Fitting a nanobody to the antitoxin VapB45

A helical surface rich in methionine, leucine and alanine offers few side chains for hydrogen bonding, so a binder must recognize it largely by shape and by whatever backbone is exposed. This is the problem posed by a site on VapB45, an antitoxin from Microcystis.

Target sequence: MESRIHIHPDICNGRPVIAGTRIPVQTVMEFLGAGDSIEEVLEEYPSLNREDIYACMQFAARLMANHYEVRKIA

Starting nanobody sequence: QLQLVESGGGLVQAGGSLRLSCTASGSANMMGWFRQGPGKEREFVAVIFVGAGATYYVDSVKGRFTISRDNAKNTLYLQMNSLKSEDTAVYYCAALRLGDINRAYWGKGTRVTVSS

Every structure and effect described here comes from a computer model's assessment of the interface, and none is measured. Residues are numbered sequentially along each chain, without an antibody numbering scheme. Each round makes a replacement in the binder and compares the variant with the template, meaning the best design so far.

Round 1 tests p.Ala95Leu, where the binder's alanine only grazes target Met64. In comparison to the template, the binder carrying leucine shows a predicted loss of affinity. The model cannot place it reliably on the target. Perhaps there is no room for a larger side chain, and alanine stays.

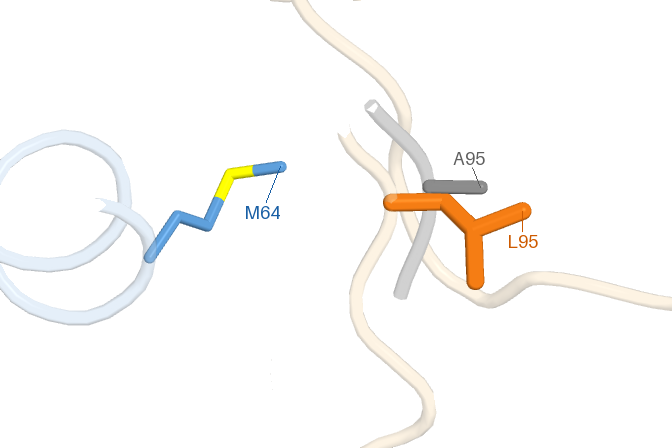
The replacement p.Ala95Leu beside target Met64, with the old side chain gray, the new one orange and the target blue. Each close-up shows one of several predicted models, with close polar atoms joined by dashes; some don't hold up in repeat predictions, and the text doesn't count them.

Round 2 makes p.Asn29Asp. The asparagine rests against target Gly33 and hydrogen bonds to its backbone. Per the model, the replacement probably impairs recognition of the target, and no dependable bound structure emerges. Aspartate has a similar shape but adds a charge and cannot donate a hydrogen bond, either of which might explain the result.

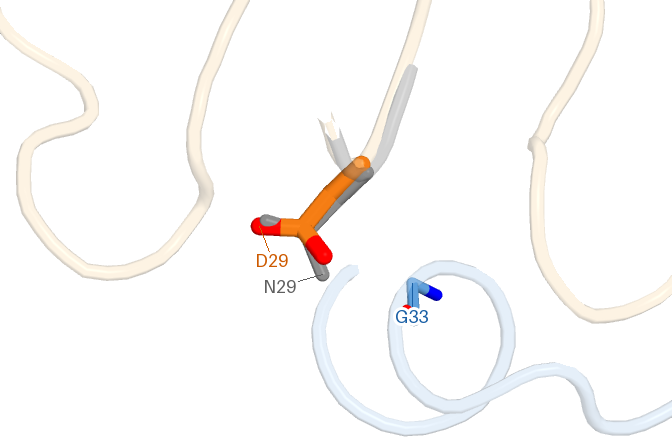
The p.Asn29Asp variant laid onto the template's pose, near target Gly33.

In round 3, consider p.Ala54Met, at an alanine that lies against target Ile38. Relative to the template, the computed affinity is lowered. The variant's placement is uncertain, but a plausible reading is that a methyl group already fills the space beside Ile38. Alanine is retained.

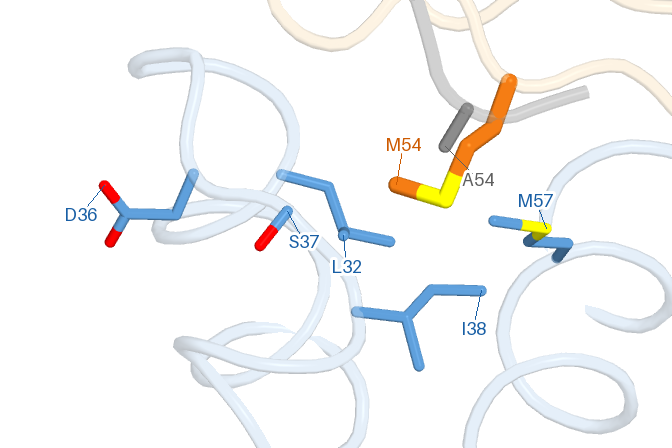
The site of p.Ala54Met, with target Leu32, Ile38 and Met57.

Round 4 introduces p.Ala52Tyr. This alanine touches target Ser37, and its backbone hydrogen bonds to that of target Gly35. The variant's affinity is estimated to be lower than the template's, and its contacts cannot be assigned with confidence. A bulky ring may prevent such a close approach to the target loop.

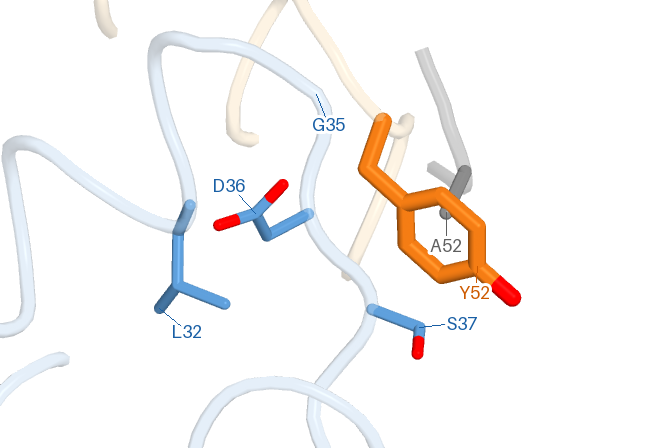
A view of p.Ala52Tyr with target Leu32, Gly35, Asp36 and Ser37.

Round 5 tests p.Val47Leu, at a valine with no consistent target contact. The replacement is a predicted gain for binding. Leucine reaches target Ala61, although binder Asn29 stops packing against target Gly33. The extra carbon probably extends a hydrophobic side chain across a gap that valine cannot span. This variant becomes the template.

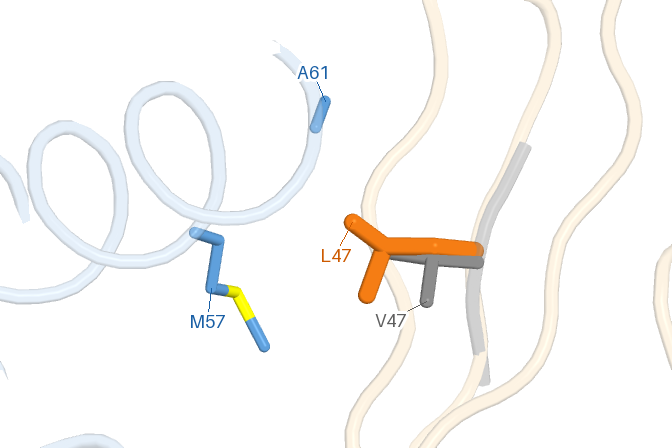
The replacement p.Val47Leu, with target Met57 and Ala61.

Round 6 makes p.Ala54Arg, returning to the alanine beside target Ile38. Compared with the template, this binder shows a large loss of predicted affinity and has no credible docked arrangement. Methionine and arginine are both long, so crowding is the likely shared cause, and a charge next to isoleucine may add to the cost.

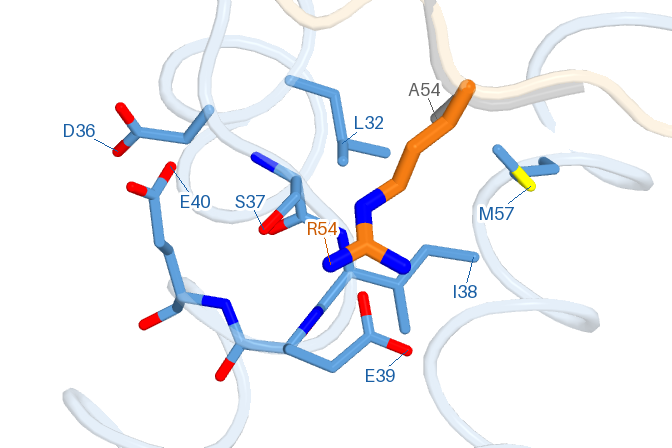
The p.Ala54Arg variant laid onto the template's pose, near target Asp36, Ile38, Glu39 and Glu40.

Round 7 introduces p.Gly51Lys, where glycine brushes target Gly35. Per the model, this probably enhances recognition. Lysine lies against target Ala34, while binder Ala52 trades its hydrogen bond to target Gly35 and its contact with Ser37 for packing against Leu32. No salt bridge appears, so the benefit may come from added packing and a resettled loop. Lys51 is carried forward.

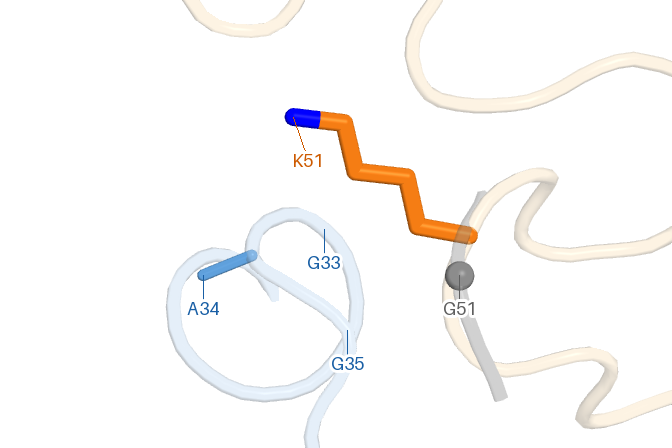
The site of p.Gly51Lys, with target Gly33, Ala34 and Gly35.

For round 8, consider p.Phe49Met. The phenylalanine sits among target Met29, Leu32 and Met57. Relative to the template, modelled affinity is sharply lowered. Methionine still meets Met29 and Leu32 but loses Met57. Hydrophobicity alone seems insufficient here, probably because a flexible chain cannot cover the patch as a broad, rigid ring does.

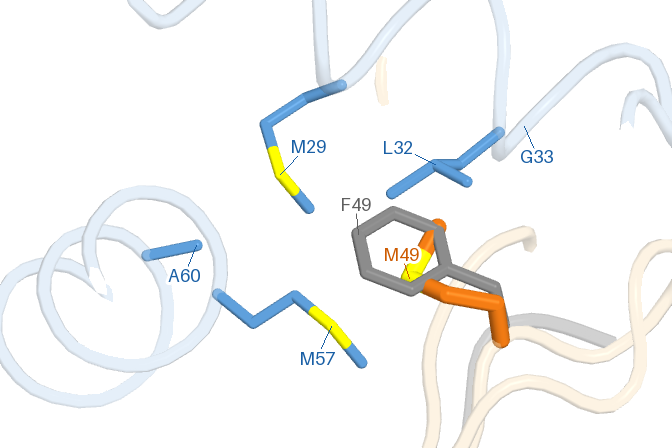
A view of p.Phe49Met among target Met29, Leu32 and Met57.

Round 9 tests p.Leu47Phe, at a leucine now touching target Met57 and Ala61. The variant's affinity is estimated to be close to the template's. The ring keeps both partners, but the binder shifts: among other changes, its Asn102 gains a hydrogen bond to target Gln26 and loses one to target His67. Gains and losses may cancel, and leucine stays.

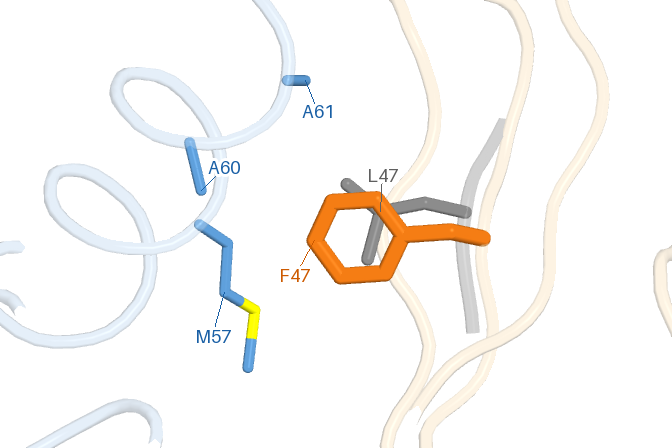
The replacement p.Leu47Phe, with target Met57, Ala60 and Ala61.

Round 10 makes p.Met30Val, replacing a methionine that contacts target Ala60. This is a computed gain for binding. Valine itself only skims target Met64, but binder Leu47 now reaches that residue, and binder Leu98 forms a backbone hydrogen bond with target Gln26. The shorter side chain may let its neighbors seat more closely. Val30 joins the template.

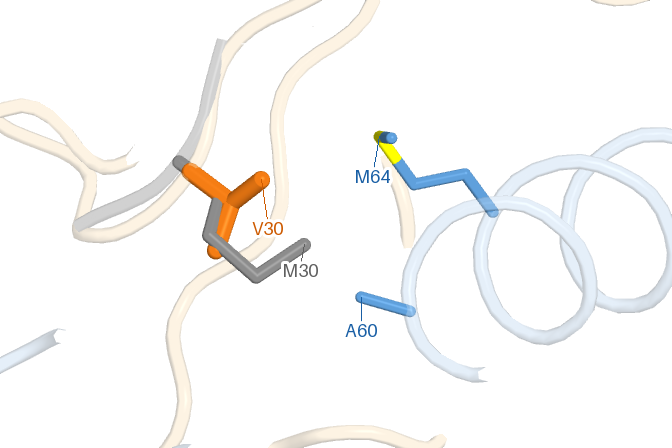
The site of p.Met30Val, with target Ala60 and Met64.

Round 11 introduces p.Ala104Ser, where alanine nestles against target Met64 and His67. In comparison to the template, the variant shows essentially no change in predicted affinity. Serine touches Met64 and hydrogen bonds to its backbone, but no longer packs against His67. The bond may merely repay the cost of taking a hydroxyl out of water. Alanine remains.

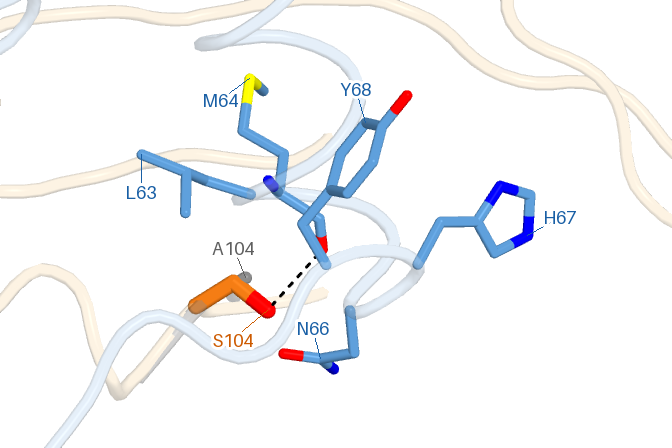
A view of p.Ala104Ser with target Met64, His67 and Tyr68.

Round 12 tests p.Asn102Met, at an asparagine in marginal contact with target His67. Per the model, this probably leaves recognition intact. Methionine meets target Gln26, Met29 and Val70, with a main-chain hydrogen bond to Val70. However, binder Leu98 loses its bond to Gln26, and binder Ile101 leaves target Leu63. The new contacts apparently just offset the old, and the template stands.

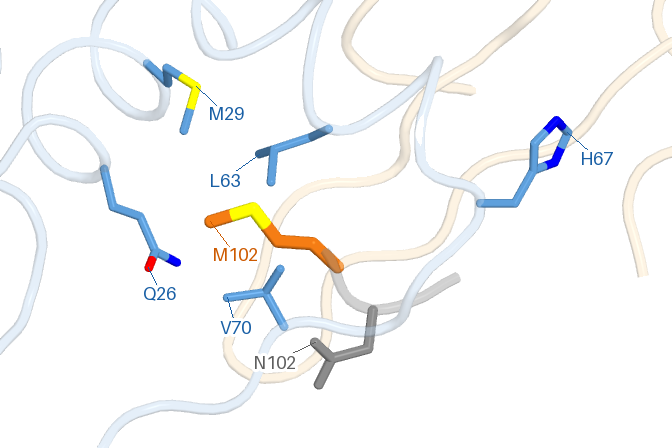
The replacement p.Asn102Met, with target Gln26, Met29, His67 and Val70.

In round 13, consider p.Ala104Val, again at the alanine against target Met64 and His67. Predicted affinity is neither appreciably raised nor lowered. Valine keeps both contacts, while binder Leu47 parts from target Met57 and Met64, and binder Leu96 from target Leu63. A little extra bulk seems tolerable but brings no net benefit, so it is not adopted.

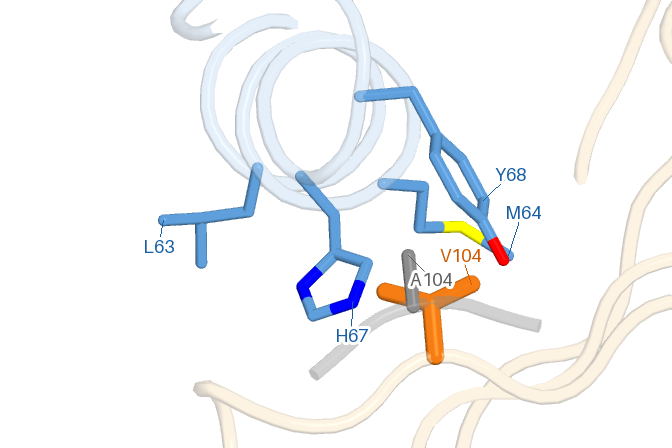
The site of p.Ala104Val, with target Leu63, Met64, His67 and Tyr68.

Round 14 makes p.Leu47Trp. The leucine now contacts target Met57, Ala60, Ala61 and Met64. The variant's affinity is estimated to be far lower than the template's. Tryptophan keeps most of these partners and hydrogen bonds to the Met57 backbone, but the binder moves, and its Ala52, Leu96 and Leu98 lose contacts. The indole is probably too large to fit without disturbing the wider interface.

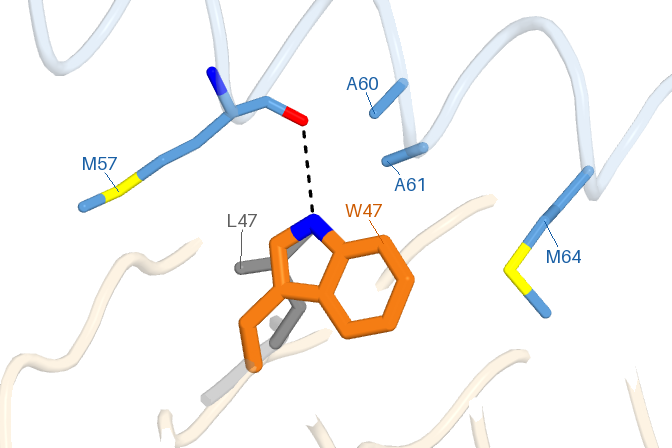
A view of p.Leu47Trp with target Met57, Ala60, Ala61 and Met64.

Round 15 introduces p.Phe49Asp, at the ring that spans target Met29, Leu32 and Met57. It is a large predicted loss for binding, and the model finds no trustworthy complex. As with methionine, removal of the ring is the likely cause, here with the added burden of a carboxylate facing nonpolar side chains.

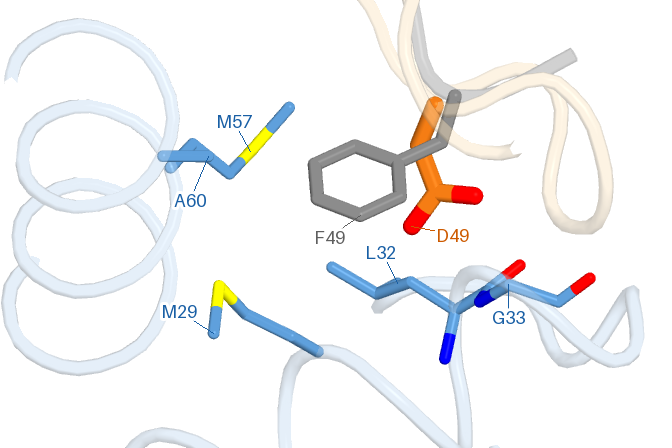
The p.Phe49Asp variant laid onto the template's pose, among target Met29, Leu32 and Met57.

Round 16 tests p.Leu47Met, at the leucine lying across target Met57, Ala60, Ala61 and Met64. Compared with the template, this binder shows a loss of modelled affinity. Of those partners only Met57 remains, and binder Leu98 loses its hydrogen bond to target Gln26. A slender, unbranched chain probably fills this space less well than leucine or phenylalanine.

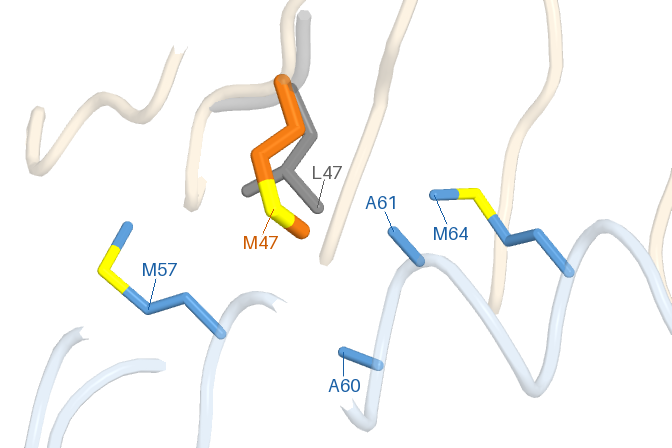
The replacement p.Leu47Met, with target Met57, Ala60, Ala61 and Met64.

Round 17 makes p.Ala104Glu, where alanine adjoins target Met64 and His67. Per the model, the replacement probably impairs recognition. Glutamate finds no stable partner, and binder Leu47 loses touch with Met64. Since serine and valine are tolerated, the added length or the charge is the likely difficulty.

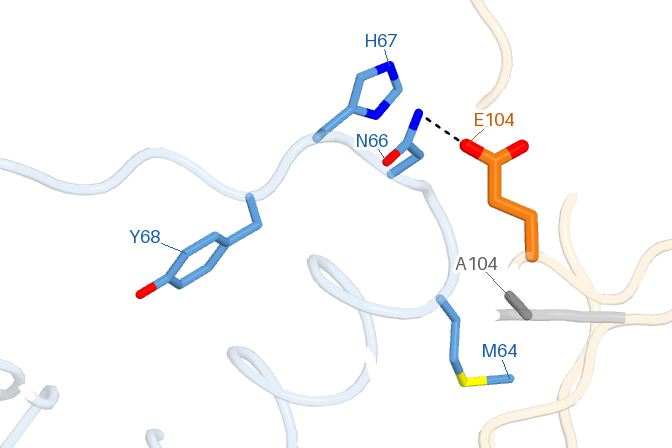
The site of p.Ala104Glu, with target Met64, Asn66, His67 and Tyr68.

For round 18, consider p.Leu98Asn. The leucine leans on target Met29 and makes a backbone hydrogen bond with target Gln26. Relative to the template, expected affinity is lowered. Asparagine only grazes target Gln26 and Glu30, and the binder shifts, drawing its Leu47 away from target Met57, Ala61 and Met64. Leucine's nonpolar contact may help hold the whole binder in position.

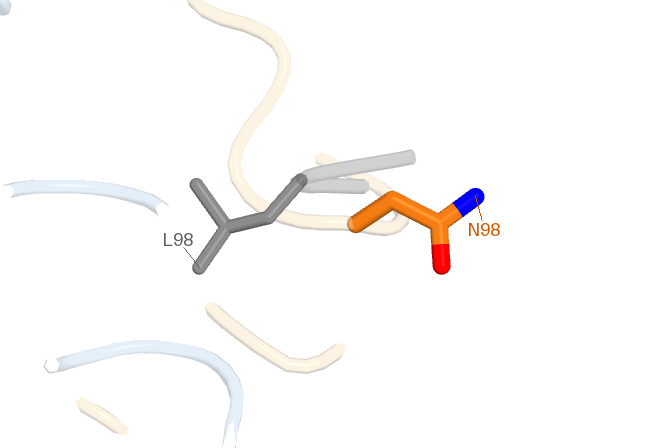
The replacement p.Leu98Asn, with the template laid onto the new pose and no target residue near enough to draw.

The highest-ranked design in the series carries p.Met30Val + p.Val47Leu + p.Gly51Lys. Its predicted binding is far better than that of the starting nanobody, and its interface is modelled with confidence.

Final sequence: QLQLVESGGGLVQAGGSLRLSCTASGSANVMGWFRQGPGKEREFVALIFVKAGATYYVDSVKGRFTISRDNAKNTLYLQMNSLKSEDTAVYYCAALRLGDINRAYWGKGTRVTVSS

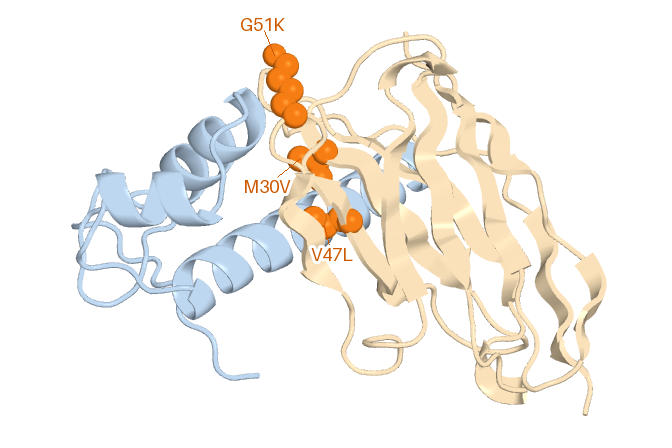
The final complex, with the target pale blue, the binder pale orange and the side chains of p.Met30Val + p.Val47Leu + p.Gly51Lys as orange spheres.

The predictions favor a binder that covers this site with closely fitted hydrophobic side chains. Binder position 49 calls for the phenylalanine ring, over target Met29, Leu32 and Met57. Position 47 suits leucine, lying along the target helix from Met57 to Met64. Phenylalanine does about as well there, while valine appears too short, methionine too slender and tryptophan too large. Binder Leu98 covers target Met29, and binder Phe34, Phe44, Tyr56, Leu96 and Ile101 add further packing, although no round varies those five.

Around this core, the predictions favor small binder residues: alanine at 52, 54 and 95, valine over methionine at 30, and alanine, serine or valine at 104. Position 51 has room for more and does better with lysine than glycine. They disfavor bulk at 52, 54 and 95, acidic side chains at 29, 49 and 104, and asparagine at 98. They also give no reward for a new hydrogen bond that costs too much of the surrounding hydrophobic fit.